# Side-chain swaps in a minibinder against a DUF4426 protein

The surface covered by this binder consisted of several β-strands, their adjoining loops and a short helical stretch on a DUF4426 domain-containing protein from Gammaproteobacteria. The binder was a helical miniprotein of 72 residues.

Target sequence: MALPAFAGGSINSGNYVLHYSAVNSLQIPQAVADSNGIDRAGDTAIVMITLQKPTSDAPLNAVPADVTGSARSLMGERKTLSFKRVENAGSVYALAPVAIEDEQTLTFDLNVRAADGRATIPVQFNQTFYTR

Starting binder: SFDTQRLSNVLGYDNPDVFRWLEENFEPEEEAITFLMLFRKAYSAEEVKAMSAEEVLERLRELLVEYRAGEQ

Structure prediction before any mutation:
Amino acid sequence: MALPAFAGGSINSGNYVLHYSAVNSLQIPQAVADSNGIDRAGDTAIVMITLQKPTSDAPLNAVPADVTGSARSLMGERKTLSFKRVENAGSVYALAPVAIEDEQTLTFDLNVRAADGRATIPVQFNQTFYTR
Amino acid sequence: SFDTQRLSNVLGYDNPDVFRWLEENFEPEEEAITFLMLFRKAYSAEEVKAMSAEEVLERLRELLVEYRAGEQ
Repeated sequence: MALPAFAGGSINSGNYVLHYSAVNSLQIPQAVADSNGIDRAGDTAIVMITLQKPTSDAPLNAVPADVTGSARSLMGERKTLSFKRVENAGSVYALAPVAIEDEQTLTFDLNVRAADGRATIPVQFNQTFYTR
Repeated sequence: SFDTQRLSNVLGYDNPDVFRWLEENFEPEEEAITFLMLFRKAYSAEEVKAMSAEEVLERLRELLVEYRAGEQ
């Protein structure tokens, strides 16, 4: 069965909206990578998490989140992800690099905790990466 | 067609021209969302709202070139 080429998405949980994605770091435009301290490399993907708590006055209200989790291969090897919080362009989000190999499928198991302590949102998704 | 509420939640306001452009350039919707979030990492909601419609599309086209170059 062929998997979708792209698996990013959004989750609504209570008063929160969570956006998640993972892309090869080479797909991140250079100016964005520079602003976020990303080293663009063919063997590195970036997992990106944005947590929003919309209000009537601030529908895109991005809030700080602590993200923990891992990436696992189809063979079961698991790598712990190291997320860092980034503030840029009037927003806050979390980024984690992960080593990838050509045609590798990784499954991400994440927990996103709002910094206000009011939510923990589990996220699981998979993505196949290419290094060419 | 893409869910315009999801797109406006990322972009910061309702912009049918941008949403149409995204539909023309992406499949599936999830990639369009990721791309738009990359755009919002380069430009704040206030900056985008201050741009003309033509300027927003020009910035998106410039970003798309780099994004797709990274796919190869």

All structures and changes in binding described here came from computation, not from experiment. Each variant carried one swap and was compared with the reference, meaning the best design up to that point.

## 1. E31D

The E31D variant was far inferior to the starting design by the score. In the binder's third helix, E31 had rested against target F6, but with aspartate the binder could not be placed reliably. Aspartate keeps the negative charge on a side chain one carbon shorter, which suggested that charge alone was not enough.

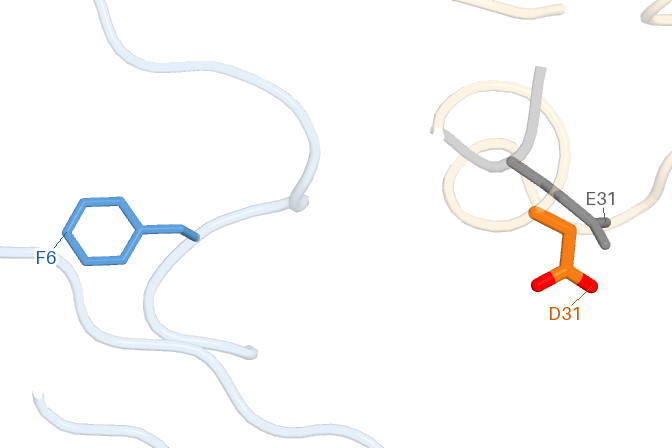
E31D beside target F6, with the old side chain in gray, the new one in orange and the target's residues in blue. In every panel, a dashed line is a polar contact in that particular model; the text follows the consensus of the predictions, so the two can differ.

## 2. E31M

By the score, E31M was greatly inferior. Methionine is long, uncharged and often pairs well with aromatic rings, so it might have suited target F6. However, no dependable binding pose emerged to show such a pairing.

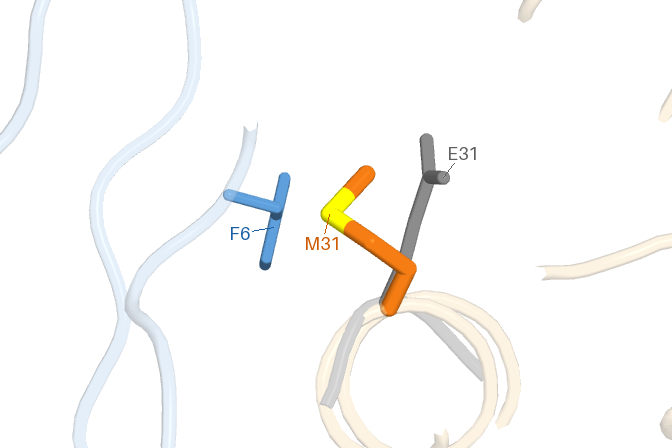
E31M and target F6, with the variant overlaid on the reference pose.

## 3. R6Y

Swapping in tyrosine with R6Y gave a far inferior score. R6, in the binder's first helix, had only grazed target G9 and S10, yet its replacement left the whole pose uncertain. Either the rigid ring or the loss of positive charge may have been responsible.

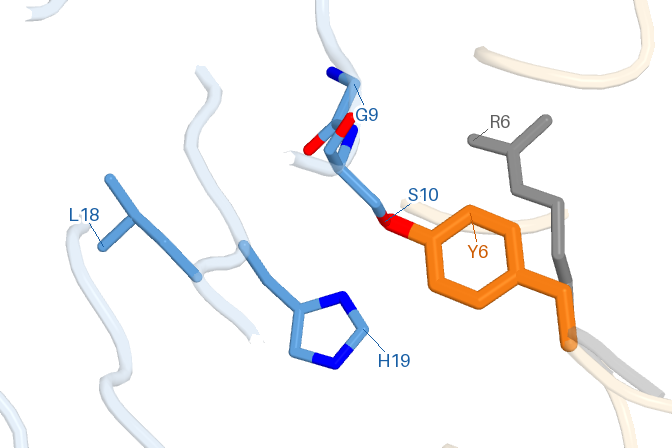
R6Y overlaid on the reference pose, near target G9, S10, L18 and H19.

## 4. E66Y

E66Y scored as much inferior to the reference. E66, in the binder's fifth helix, had lain against target P29. Aromatic rings often stack on proline, but this variant had no trustworthy pose, so its contacts could not explain the result.

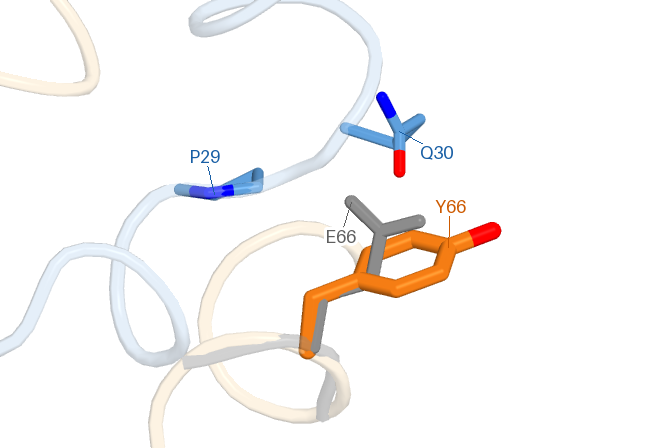
E66Y overlaid on the reference pose, with target P29 and Q30.

## 5. E31K

The charge reversal E31K was far inferior by the score. Where glutamate had met target F6, lysine yielded no reliable arrangement. A long, flexible, charged side chain was apparently insufficient when the charge was positive.

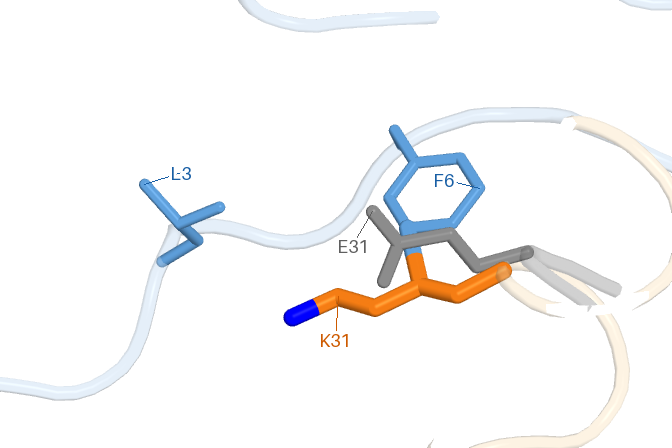
E31K with target L3 and F6.

## 6. R6S

With R6S, the score was inferior to that of the reference. Arginine had brushed target G9 and S10, whereas serine brushed only S10. Elsewhere, binder V10, E30 and M37 gained contacts with target H19, F6 and S21, respectively. These additions seemingly did not make up for losing arginine's reach or charge.

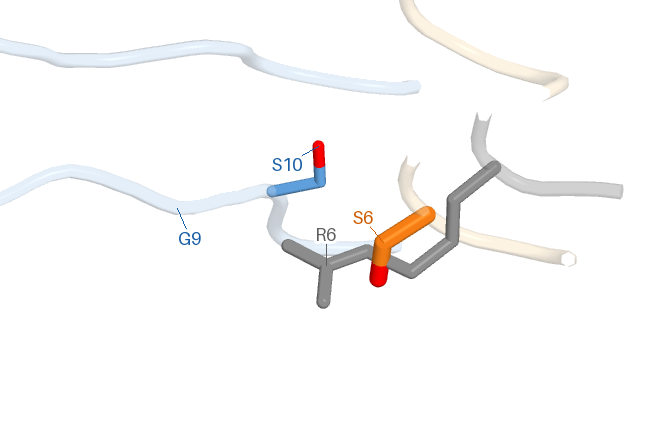
R6S beside target G9 and S10.

## 7. E31L

E31L proved far inferior by the score. Leucine offered a branched hydrocarbon in place of the glutamate that had touched target F6, but the binder's placement became uncertain. As with methionine, an aromatic neighbour did not mean that a hydrophobic residue would help.

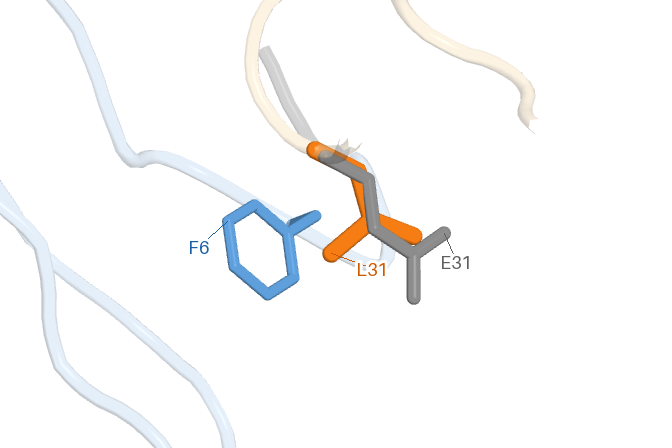
E31L and target F6, with the variant superimposed on the reference pose.

## 8. E31A

The score marked E31A as greatly inferior, and the starting design remained the reference. Alanine removed most of the side chain that had met target F6, and no credible pose resulted. Since alanine favors helices, poor helix propensity was an unlikely cause.

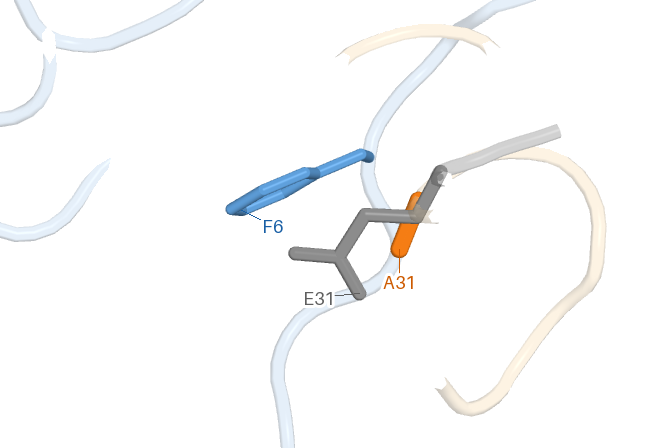
E31A next to target F6.

## 9. L63F

L63F was superior by the score and became the reference. In the binder's fifth helix, leucine had touched only target P29, while phenylalanine reached both P29 and V32. The larger ring probably covered this nonpolar patch more fully.

Contacts also formed farther away. Binder R6 settled against target S10, binder V10 met target H19, and binder N9 made a backbone hydrogen bond to target Q52. The benefit may therefore have been spread across the interface.

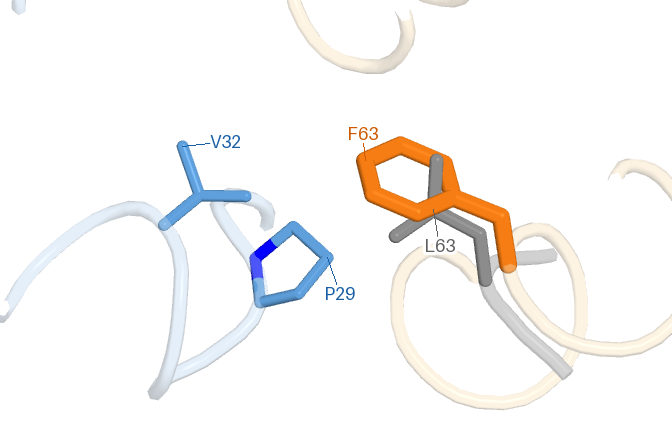
L63F with target P29 and V32.

## 10. E31M

Repeated on the reference carrying L63F, E31M was again far inferior by the score. Glutamate had contacted target F6, whereas methionine made no consistent contact with the target. The improvement at binder position 63 had not made this swap tolerable.

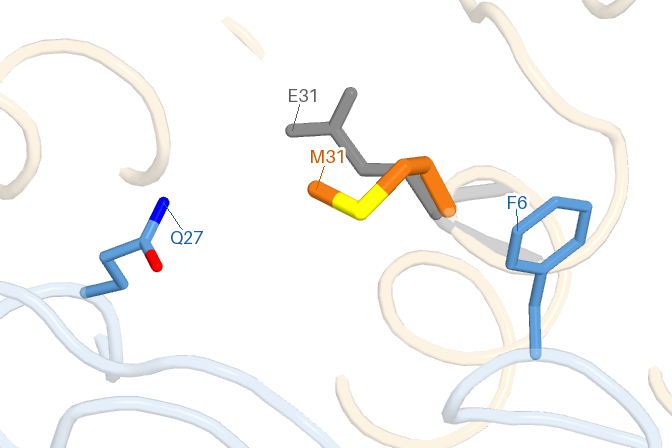
E31M with target F6 and Q27.

## 11. G12P

The G12P variant came out inferior by the score. Glycine in this binder loop had only skimmed target L60, and proline pressed against it more fully. Binder Q72 also gained a backbone hydrogen bond to target R132. The added contacts did not explain the decline, although proline may have restricted a loop that needed glycine's backbone freedom.

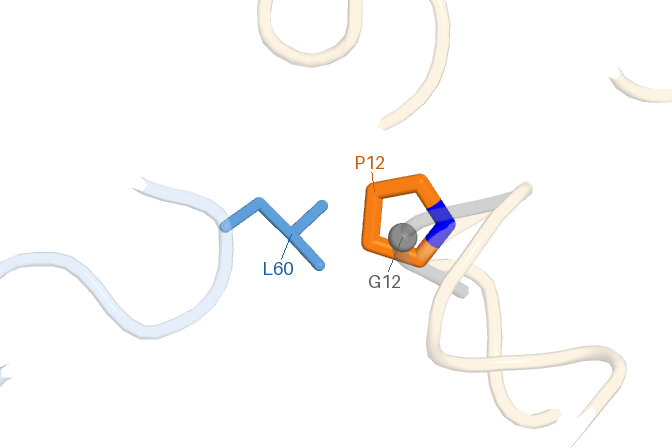
G12P beside target L60.

## 12. F63Y

Adding a hydroxyl through F63Y made the design inferior by the score. Tyrosine kept the contact with target P29 and hydrogen-bonded to the backbone of target Q27, but no longer reached V32.

The binder also shifted. Its M37 gained target T50 and its L38 and A42 gained target P29, while its R6, N9 and V10 lost their contacts with target S10, Q52 and H19. Satisfying the hydroxyl may have drawn the binder into a less favorable position, and F63 was retained.

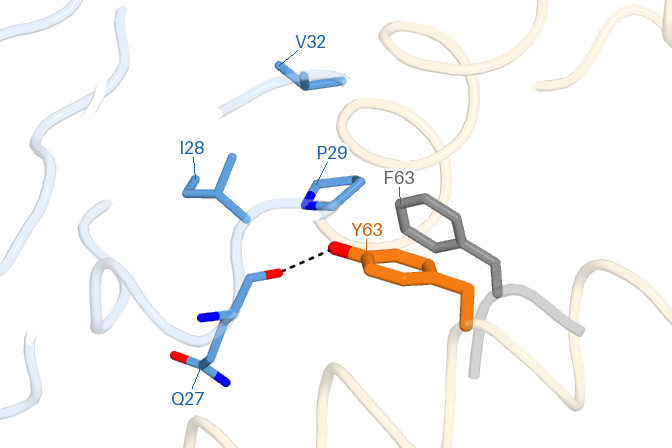
F63Y among target Q27, I28, P29 and V32.

## 13. R6K

By the score, R6K was superior, and it was carried forward with L63F. Lysine lay against target S10 just as arginine had. Binder M37 lost its packing and backbone hydrogen bond with target Y93, and binder K41 lost a hydrogen bond to target N36, so the contacts did not account for the gain. Taken with tyrosine and serine, the result suggested a preference for a flexible, positively charged residue here.

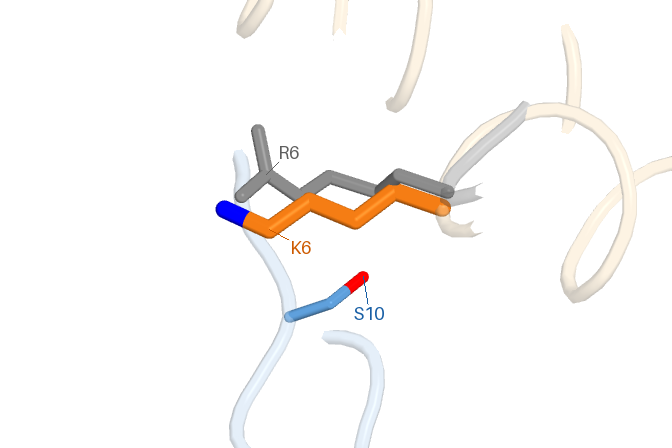
R6K next to target S10.

## 14. T34S

T34S was far inferior to the new reference by the score. In the binder's third helix, threonine had hydrogen-bonded to target S21 while nestling against S21 and V23. Serine preserved the bond but lost the packing, and binder E30 lost touch with target F6. Threonine's extra methyl group probably mattered because it let one residue serve both polar and nonpolar neighbours on the strand.

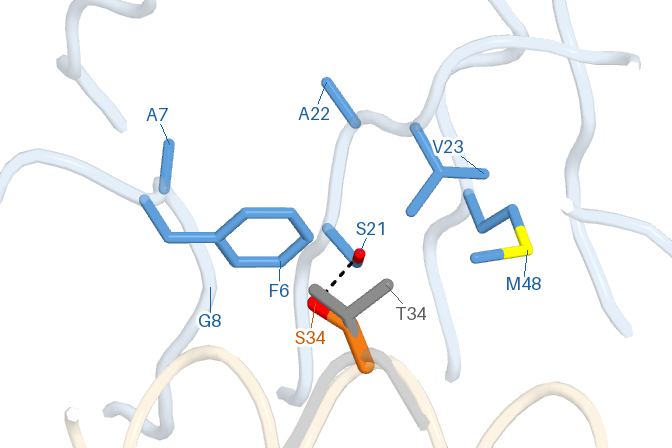
T34S with target F6, A7, G8, S21, A22, V23 and M48.

## 15. Y67L

The swap Y67L produced a much inferior score. Tyrosine in the binder's fifth helix had leaned on target Q27, whereas leucine met target P4 instead. Binder K41 gained contact with target M48 and a backbone hydrogen bond to N88, but binder E30 and I33 parted from target A7 and G8, respectively. A flat ring with a polar tip may have suited glutamine better than a branched hydrocarbon did.

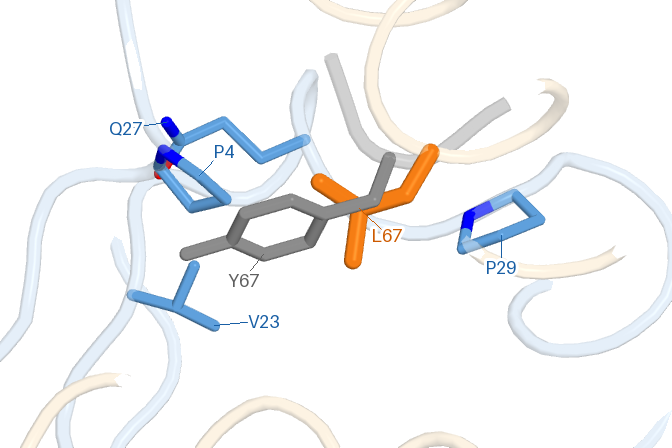
Y67L with target P4, V23, Q27 and P29.

## 16. E30L

Judged by the score, E30L was greatly inferior. E30, in the binder's third helix, had lain along target F6, A7 and G8. Leucine found no lasting partner, and the binder moved to a different pose. Glutamate may have been better suited to this loop, where small residues can leave the polar backbone accessible.

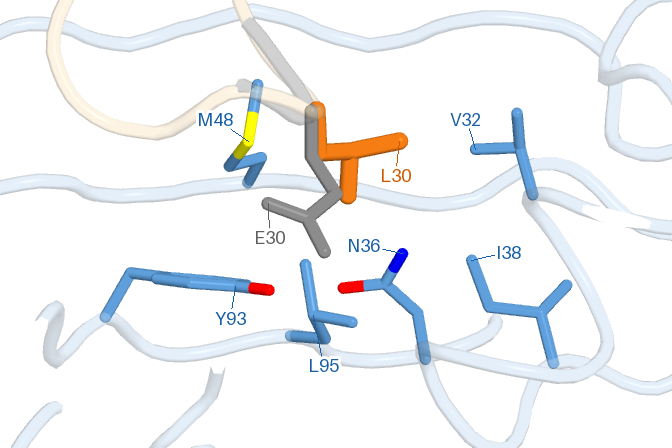
E30L with the old binder overlaid on the new pose, showing target V32, N36, I38, M48, Y93 and L95.

## 17. M37L

M37L ranked far inferior by the score. From the binder's third helix, methionine had spanned target H19, Y20, S21 and M48, of which leucine kept only H19. Binder K6, E30 and I33 also lost contacts with target S10, A7 and G8, respectively. Both side chains are hydrophobic, so the likely difference was shape: unbranched methionine could stretch across the strands.

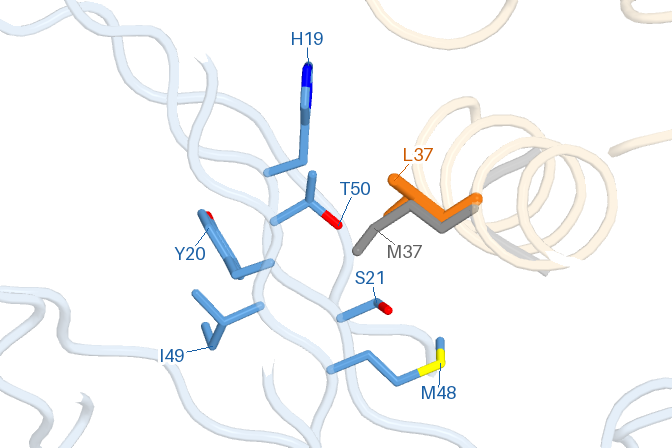
M37L with target H19, Y20, S21, M48, I49 and T50.

## 18. K41L

The K41L variant was superior by the score and became the reference. Leucine, in the binder's third helix, kept lysine's contacts with target V32 and Y93 and added a backbone hydrogen bond to target N88. Binder M37 regained its packing and backbone hydrogen bond with target Y93, and binder R40 gained a backbone hydrogen bond to target S91. Leucine plausibly fitted these largely nonpolar neighbours without the cost of partly burying a charge.

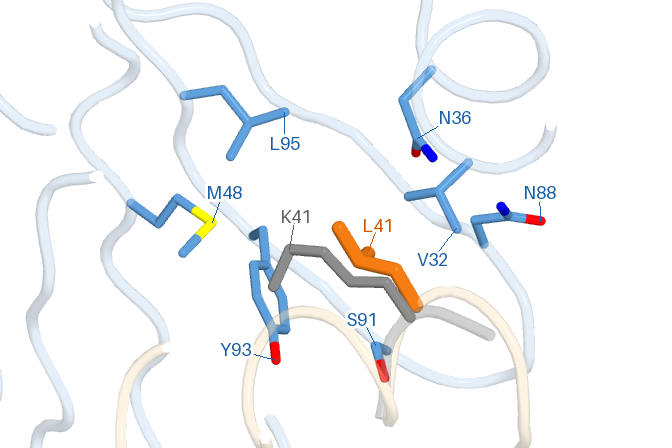
K41L among target V32, N36, M48, N88, S91, Y93 and L95.

## The resulting design

The best design was R6K + K41L + L63F. It was far superior to the start by the score, and its interface was predicted with confidence.

Final binder: SFDTQKLSNVLGYDNPDVFRWLEENFEPEEEAITFLMLFRLAYSAEEVKAMSAEEVLERLREFLVEYRAGEQ

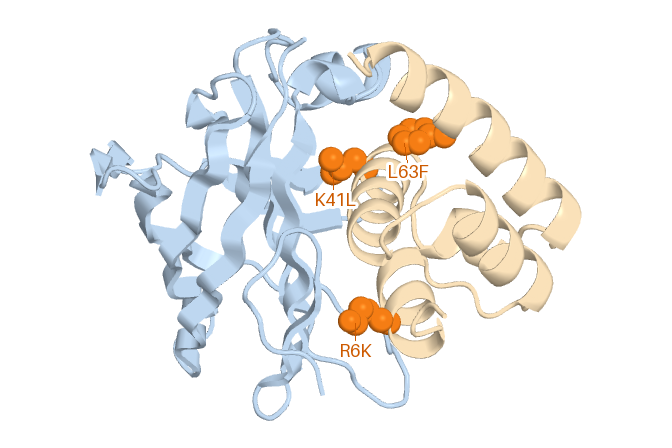
The whole final complex, with the target in pale blue, the binder in pale orange and the side chains of R6K + K41L + L63F as orange spheres.

## What this target wants from a binder

The predictions favored an interface centred on the binder's third helix. Against the target's strands, position 34 did best with threonine's paired hydroxyl and methyl, and position 37 with methionine's flexible reach. Binder L38, never varied, covered target V23, I28 and M48. Around target V32, nonpolar side chains were preferred: leucine at binder position 41, which also met target Y93, and phenylalanine at 63, which also met target P29.

Around that core, the predictions favored lysine at binder position 6, glycine at 12, tyrosine at 67 and glutamate at 30, 31 and 66. E31 tolerated none of the replacements tried, even though it was not among the final design's interface contacts.

The swaps to avoid were those that replaced these glutamates, reduced the reach of binder positions 34, 37 or 67, removed the positive charge at 6, put proline at 12 or added a hydroxyl at 63. Extra contacts alone did not ensure better predicted binding, and each favored swap kept the residue's existing target partners.